# Minibinder substitutions against a Herbaspirillum anti-sigma factor antagonist

Target, an anti-sigma factor antagonist from Herbaspirillum: MKLETSQNDGVMIVRASGRLDANGAGEFVVQLREQCDGTAKKLILDFSGLTELGSAGLRVLYLLSKKTKGARDCLLVAGMRPCVRDVFDDTGFVALYKVVDTVEECLHASHA

Starting binder: SEEEEEEEVERGLDEHLDAVFRARGLRESVRKDPAVRAKARELMRRMWRNNAIEEFRKFMRSLQ

Predicted starting complex, target first:
Amino acid sequence: MKLETSQNDGVMIVRASGRLDANGAGEFVVQLREQCDGTAKKLILDFSGLTELGSAGLRVLYLLSKKTKGARDCLLVAGMRPCVRDVFDDTGFVALYKVVDTVEECLHASHA
Amino acid sequence: SEEEEEEEVERGLDEHLDAVFRARGLRESVRKDPAVRAKARELMRRMWRNNAIEEFRKFMRSLQ
Repeated sequence: MKLETSQNDGVMIVRASGRLDANGAGEFVVQLREQCDGTAKKLILDFSGLTELGSAGLRVLYLLSKKTKGARDCLLVAGMRPCVRDVFDDTGFVALYKVVDTVEECLHASHA
Repeated sequence: SEEEEEEEVERGLDEHLDAVFRARGLRESVRKDPAVRAKARELMRRMWRNNAIEEFRKFMRSLQ
């Protein structure tokens, strides 16, 4: 699991690569906590490099959504591959995260 | 802490289950059936703790 982060104008982009399984979920939490200072107004999870989303990953995303007090429009997931998106849809996570096709879509919505 | 996380997951269980039901477009009679809710709740708990996503997904598909 690799995490790359950037922040600009109150928007934090977190690009996750690899597997968000039991091991990857733990690393995701640790790296996010180390790299996120909690000042962002919008969080975008770029999952374009994510190849698997397991129960541990879903649990982490659930808890993250509860710690982020913003509206659903402030918490987005971009670029999910079909296998990941199917899990996301089937487990009801579209109620917690706004799903978009690309990070560019999120950035344009931010300007609008 | 792990204890705080477990409490948060358990506290939100029914609310999230409702979100899953709505997202799947299940009829009100199904969403409110106590037996359906009890089974779904159990499988969701197992999903959170025991990597049982496929069992949960399979059950939800069977309700449509």

All structures and changes in binding described here were computed rather than measured.

## Step 1: F56Y

Binder Phe56, in helix 4, grazed target Asp90 and Thr91. Introduced into the running best (the starting design), F56Y produced a predicted loss in binding. Tyr56 settled against Thr91 while binder Val20 lost that contact, so the hydroxylated ring may only have displaced a neighbour.

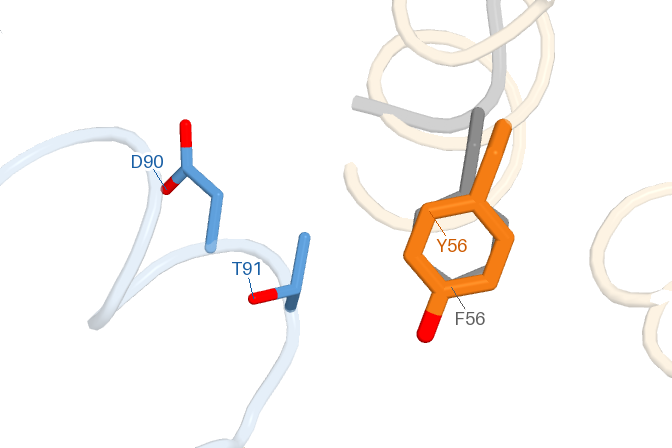
F56Y beside target Asp90 and Thr91, with the old side chain gray, the new one orange and target residues blue. Throughout, dashed lines are the polar contacts of just the one model drawn; the description keeps to bonds found in a majority of the models.

## Step 2: E5R

Binder Glu5, in helix 1, formed a salt bridge with target Arg59 and leaned on Leu63. Benchmarked against the running best, E5R ranked lower for predicted binding. The binder could not be placed reliably, possibly because an attraction to Arg59 had become a repulsion.

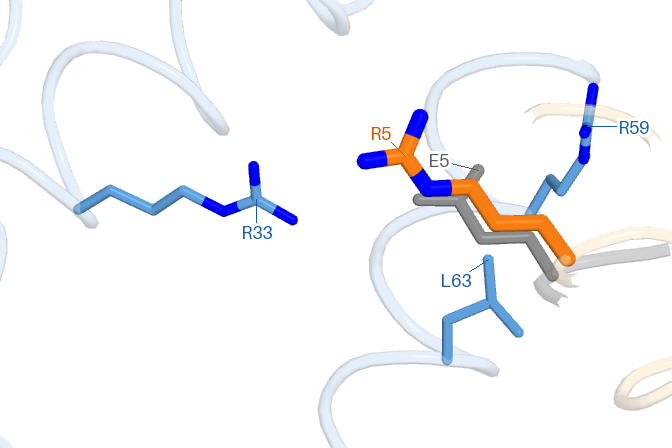
E5R with target Arg33, Arg59 and Leu63.

## Step 3: E15Y

Binder Glu15, in helix 1, only brushed target Lys66. After E15Y, the computed affinity was lower. Tyr15 made equally little contact, and binder Val20 shifted from target Thr91 to Gly92. Losing an acid near a lysine may have mattered, but the contacts gave no clear explanation.

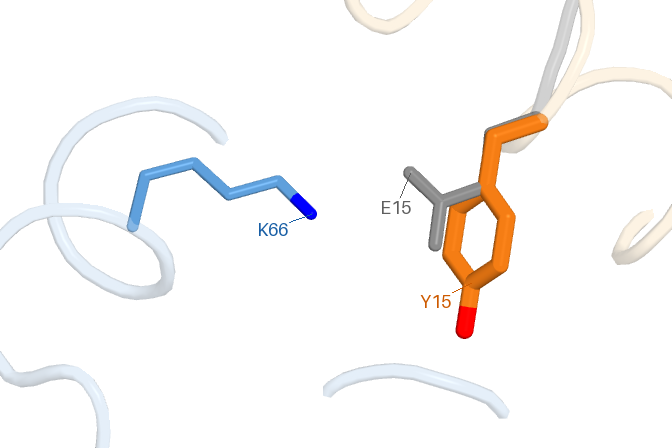
E15Y near target Lys66.

## Step 4: V20A and N51Q

Binder Val20 rested on target Thr91, and the loop residue Asn51 hydrogen-bonded to the backbone and side chain of target Ser55. When the binder took on V20A and N51Q, the result was a predicted loss of binding. Ala20 scarcely reached Gly92, and Gln51 held no lasting contact. Either the lost packing or the lost hydrogen bonds could have been responsible.

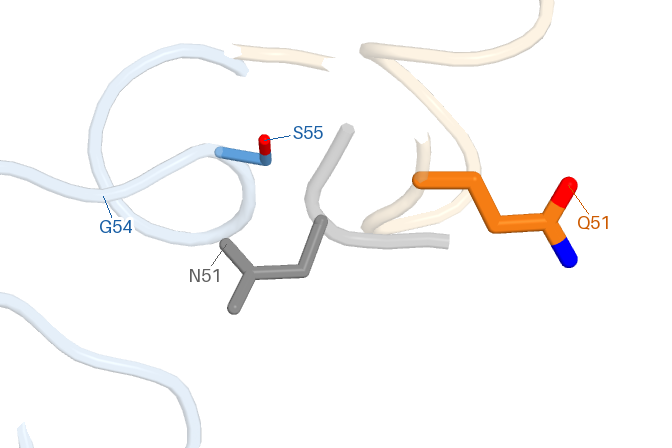
N51Q with target Gly54 and Ser55.

## Step 5: E15D, I53L and F56M

Binder Ile53, in helix 4, lay against target Gly54, Ser55 and Leu58, while Glu15 and Phe56 made only glancing contacts. Introducing E15D, I53L and F56M gave a decline in modelled binding. Binder Leu53 exchanged Ser55 for Val87, and neither Asp15 nor Met56 engaged the target steadily. Their individual effects could not be separated.

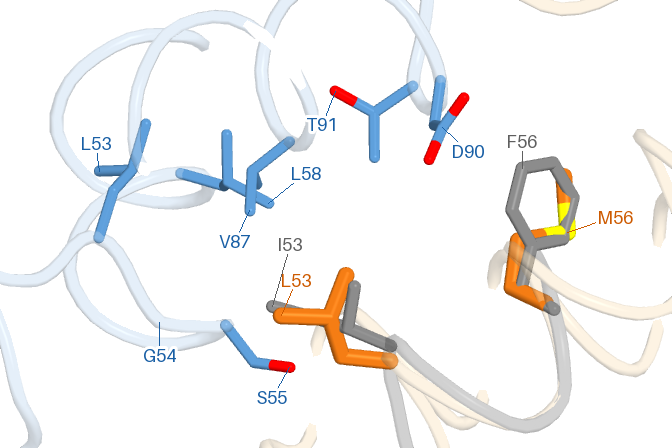
I53L and F56M with target Gly54, Ser55, Leu58, Val87, Asp90 and Thr91.

## Step 6: E5D and E8F

Binder Glu5 paired with target Arg59, and Glu8 lay along Leu63 and Lys66. With E5D and E8F, the binder was predicted to be about on par with the running best, which was retained. Asp5 bridged to Lys67 instead, and Phe8 lay against Lys66 and Lys67. The new contacts may simply have offset the old.

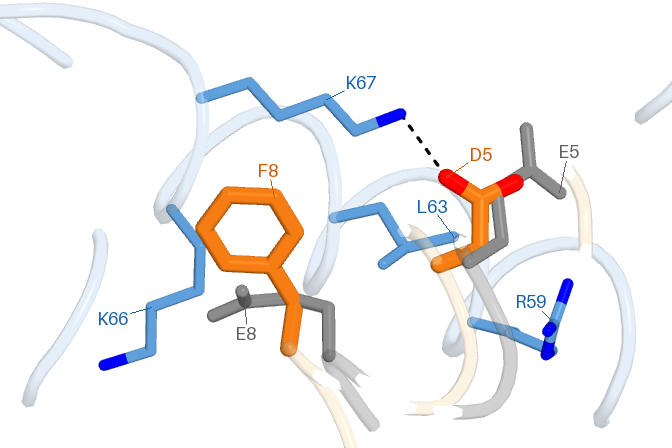
E5D and E8F with target Arg59, Leu63, Lys66 and Lys67.

## Step 7: E15R and F56Q

Binder Glu15 sat at the edge of target Lys66, and Phe56 at the edge of Asp90 and Thr91. Introduced together, E15R and F56Q produced a large predicted loss in binding. No dependable arrangement of the complex emerged. Arg15 may have repelled Lys66, or the phenyl ring may have supported the binder's own fold.

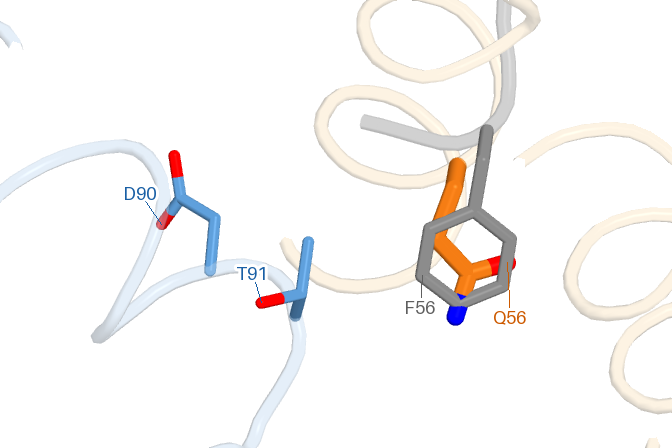
F56Q near target Asp90 and Thr91.

## Step 8: E15T, M47A and R57N

Besides Glu15 near target Lys66, this step changed two well-connected binder residues. Met47, in helix 3, touched target Thr91 and hydrogen-bonded through its backbone to Ser55. Arg57, in helix 4, lay on Val87 and formed a salt bridge with Asp90. Against the running best, the E15T, M47A and R57N variant ranked far lower for predicted binding. Its placement was uncertain, plausibly because nonpolar bulk and a charge pair were removed at once.

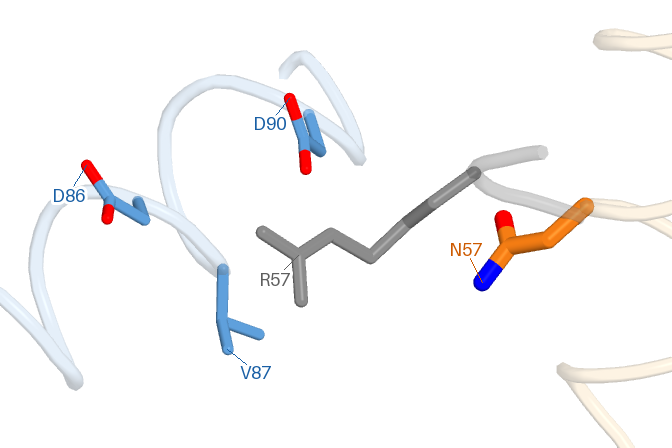
R57N with target Asp86, Val87 and Asp90.

## Step 9: V9I and I53L

Binder Val9, in helix 1, touched target Tyr62 and Leu63, and Ile53 touched Gly54, Ser55 and Leu58. After V9I and I53L, the predicted affinity was higher, and this became the running best. Ile9 additionally reached Arg59, binder Leu53 again traded Ser55 for Val87, and the backbone of binder Trp48 gained a hydrogen bond to Arg59. Closer nonpolar packing was a plausible cause, though I53L had also been part of the decline in step 5 and neither substitution was tested alone.

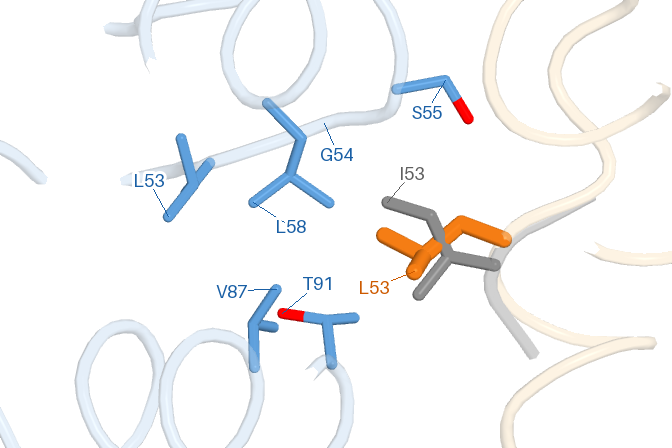
I53L with target Gly54, Ser55, Leu58 and Val87.

## Step 10: F56H

Binder Phe56 had started out at the margin of target Asp90 and Thr91. When the binder took on F56H, the result was a computed loss of binding. His56 only skimmed Asp90. Like tyrosine, histidine was a more polar ring, which suggested a preference for plain phenylalanine here.

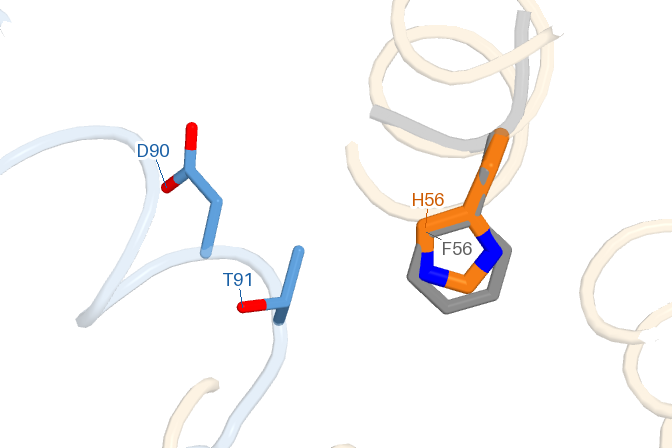
F56H near target Asp90 and Thr91.

## Step 11: L53F and R57Q

Binder Leu53 touched target Gly54, Leu58 and Val87, and Arg57 paired with Asp90. Introducing L53F and R57Q gave a steep decline in predicted binding. Phe53 spread over Ser55, Leu58, Val87 and Thr91. Gln57 hydrogen-bonded to Asp90, but the salt bridges to that residue from binder positions 57 and 61 both disappeared. Lost charge pairing was a likely contributor, and the bulky ring may have added strain.

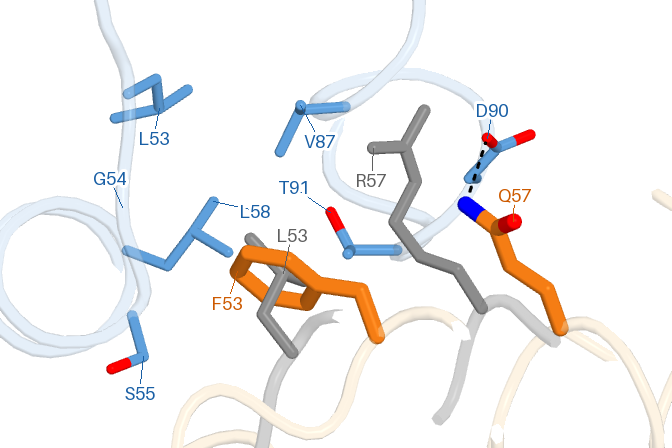
L53F and R57Q with target Ser55, Leu58, Val87, Asp90 and Thr91.

## Step 12: W48L

Binder Trp48, in helix 3, covered target Leu58, Arg59, Tyr62 and Phe93, with a backbone hydrogen bond to Arg59. With W48L, the binder was predicted to be tighter, and it replaced the running best. Leu48 kept only Tyr62 and the hydrogen bond, but binder Met47 reached Leu58 and the backbone of binder Leu53 bonded to Ser55. A smaller nonpolar side chain may have let its neighbours seat better.

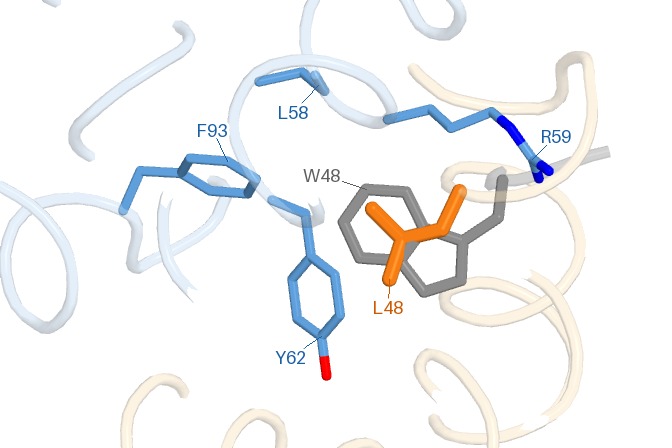
W48L with target Leu58, Arg59, Tyr62 and Phe93.

## Step 13: E2R, E6D and H16F

In binder helix 1, Glu2 had no lasting contact and Glu6 paired with target Arg59. His16 touched Tyr62, Gly92, Phe93 and Leu96 and hydrogen-bonded to the Thr91 backbone. Introduced into the running best, E2R, E6D and H16F produced a predicted gain in binding and were carried forward.

Arg2 lay against Arg59 despite their like charges, and Asp6 kept the salt bridge. Phe16 gave up the hydrogen bond but stayed on Tyr62, Phe93 and Leu96. Binder Arg24 swapped its salt bridge with Asp90 for a hydrogen bond to that residue's backbone. A nonpolar ring plausibly suited the hydrophobic patch, although H16F was not isolated.

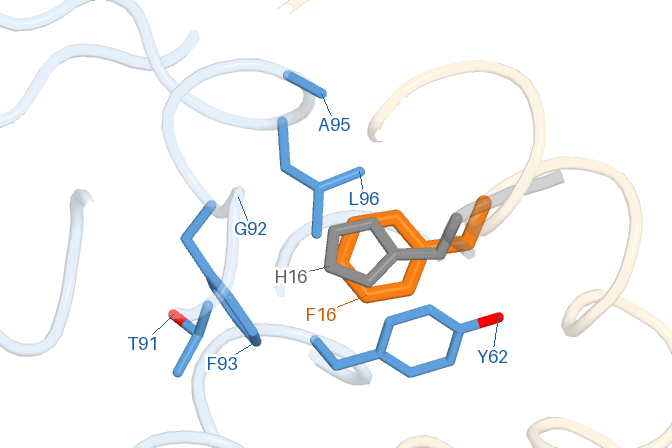
H16F with target Tyr62, Thr91, Gly92, Phe93 and Leu96.

## Step 14: E5D, F16L and V20I

Binder Glu5 paired with target Arg59, Phe16 touched Tyr62, Phe93 and Leu96, and Val20 now rested on Gly92. Benchmarked against the running best, the E5D, F16L and V20I variant ranked lower for modelled binding. Asp5 again turned to Lys67, Ile20 added Thr91, and Leu16 lost Tyr62. Since E5D had been part of a roughly neutral pair, the missing ring was a reasonable but unproven suspect.

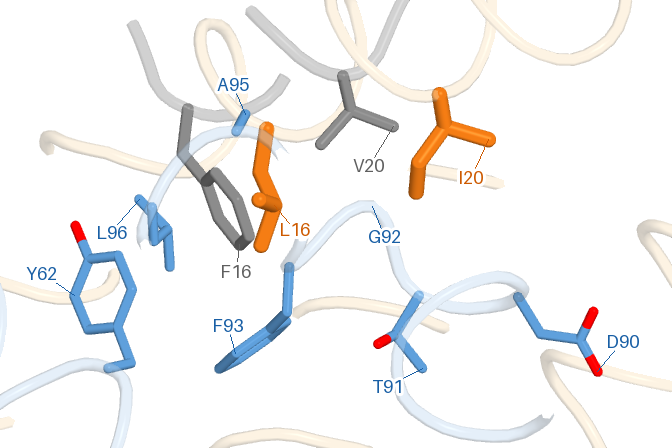
F16L and V20I with target Tyr62, Thr91, Gly92, Phe93 and Leu96.

## Step 15: I9L and V20M

Binder Ile9 lay against target Arg59 and Tyr62, and Val20 against Gly92. After I9L and V20M, the computed affinity was much lower. Leu9 left Arg59 for Leu63 and bonded through its backbone to Tyr62, while Met20 stayed on Gly92. Helix 1 may have shifted, but the contacts did not account for so large a drop.

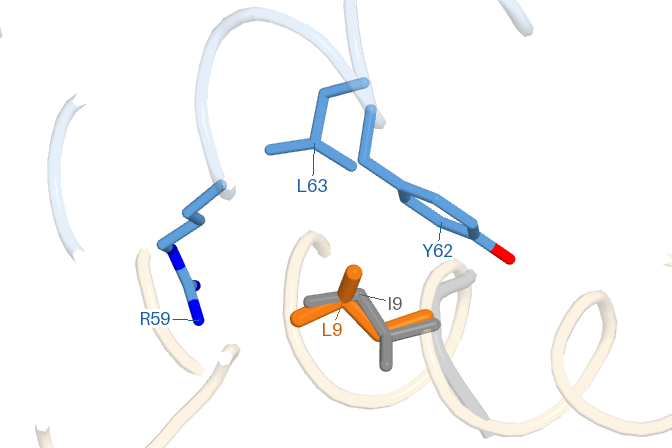
I9L with target Arg59, Tyr62 and Leu63.

## Step 16: L48G

Binder Leu48 touched target Tyr62 and bonded through its backbone to Arg59. When the binder took on L48G, the result was a large predicted loss of binding. The complex could no longer be modelled with confidence. Glycine probably left a cavity and loosened helix 3.

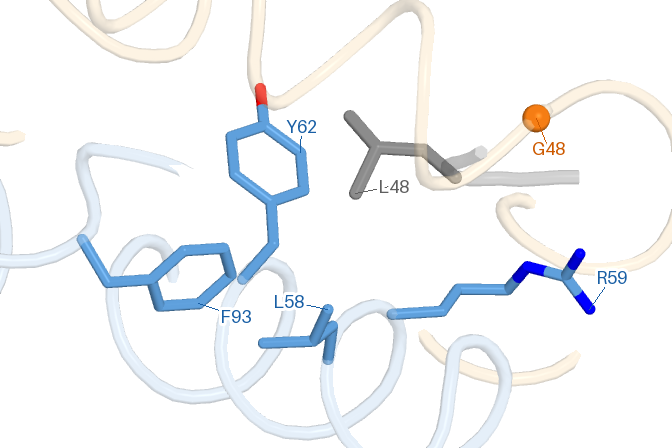
L48G with target Leu58, Arg59, Tyr62 and Phe93.

## Final design

The best design came from step 13 and carried E2R, E6D, V9I, H16F, W48L and I53L. Its predicted binding was far better than the start's, and its interface was modelled confidently.

Final binder: SREEEDEEIERGLDEFLDAVFRARGLRESVRKDPAVRAKARELMRRMLRNNALEEFRKFMRSLQ

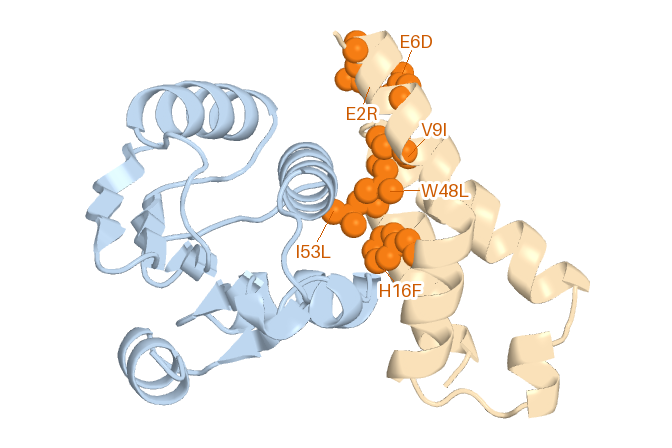
The final complex, with the target pale blue, the binder pale orange and side chains that differ from the start as orange spheres.

## What the predictions favored

The predictions favored nonpolar side chains of the right size, flanked by charge pairs. Binder Ile9, Phe16 and Leu48 met around target Tyr62, with Phe16 extending to Phe93 and Leu96. Binder Met47 and Leu53 covered target Leu58, and Phe56 met Thr91. Position 48 gave the clearest lesson on size, with leucine ahead of tryptophan and far ahead of glycine.

Among the charges, the favored design offered acids at binder positions 5 and 6 to target Arg59, and arginines at 57 and 61 to target Asp90.

The single substitutions to avoid were arginine at binder position 5, tyrosine at 15, glycine at 48, and tyrosine or histidine at 56. Replacing binder Val20 or Arg57 also always accompanied weaker predicted binding, though only ever alongside other substitutions.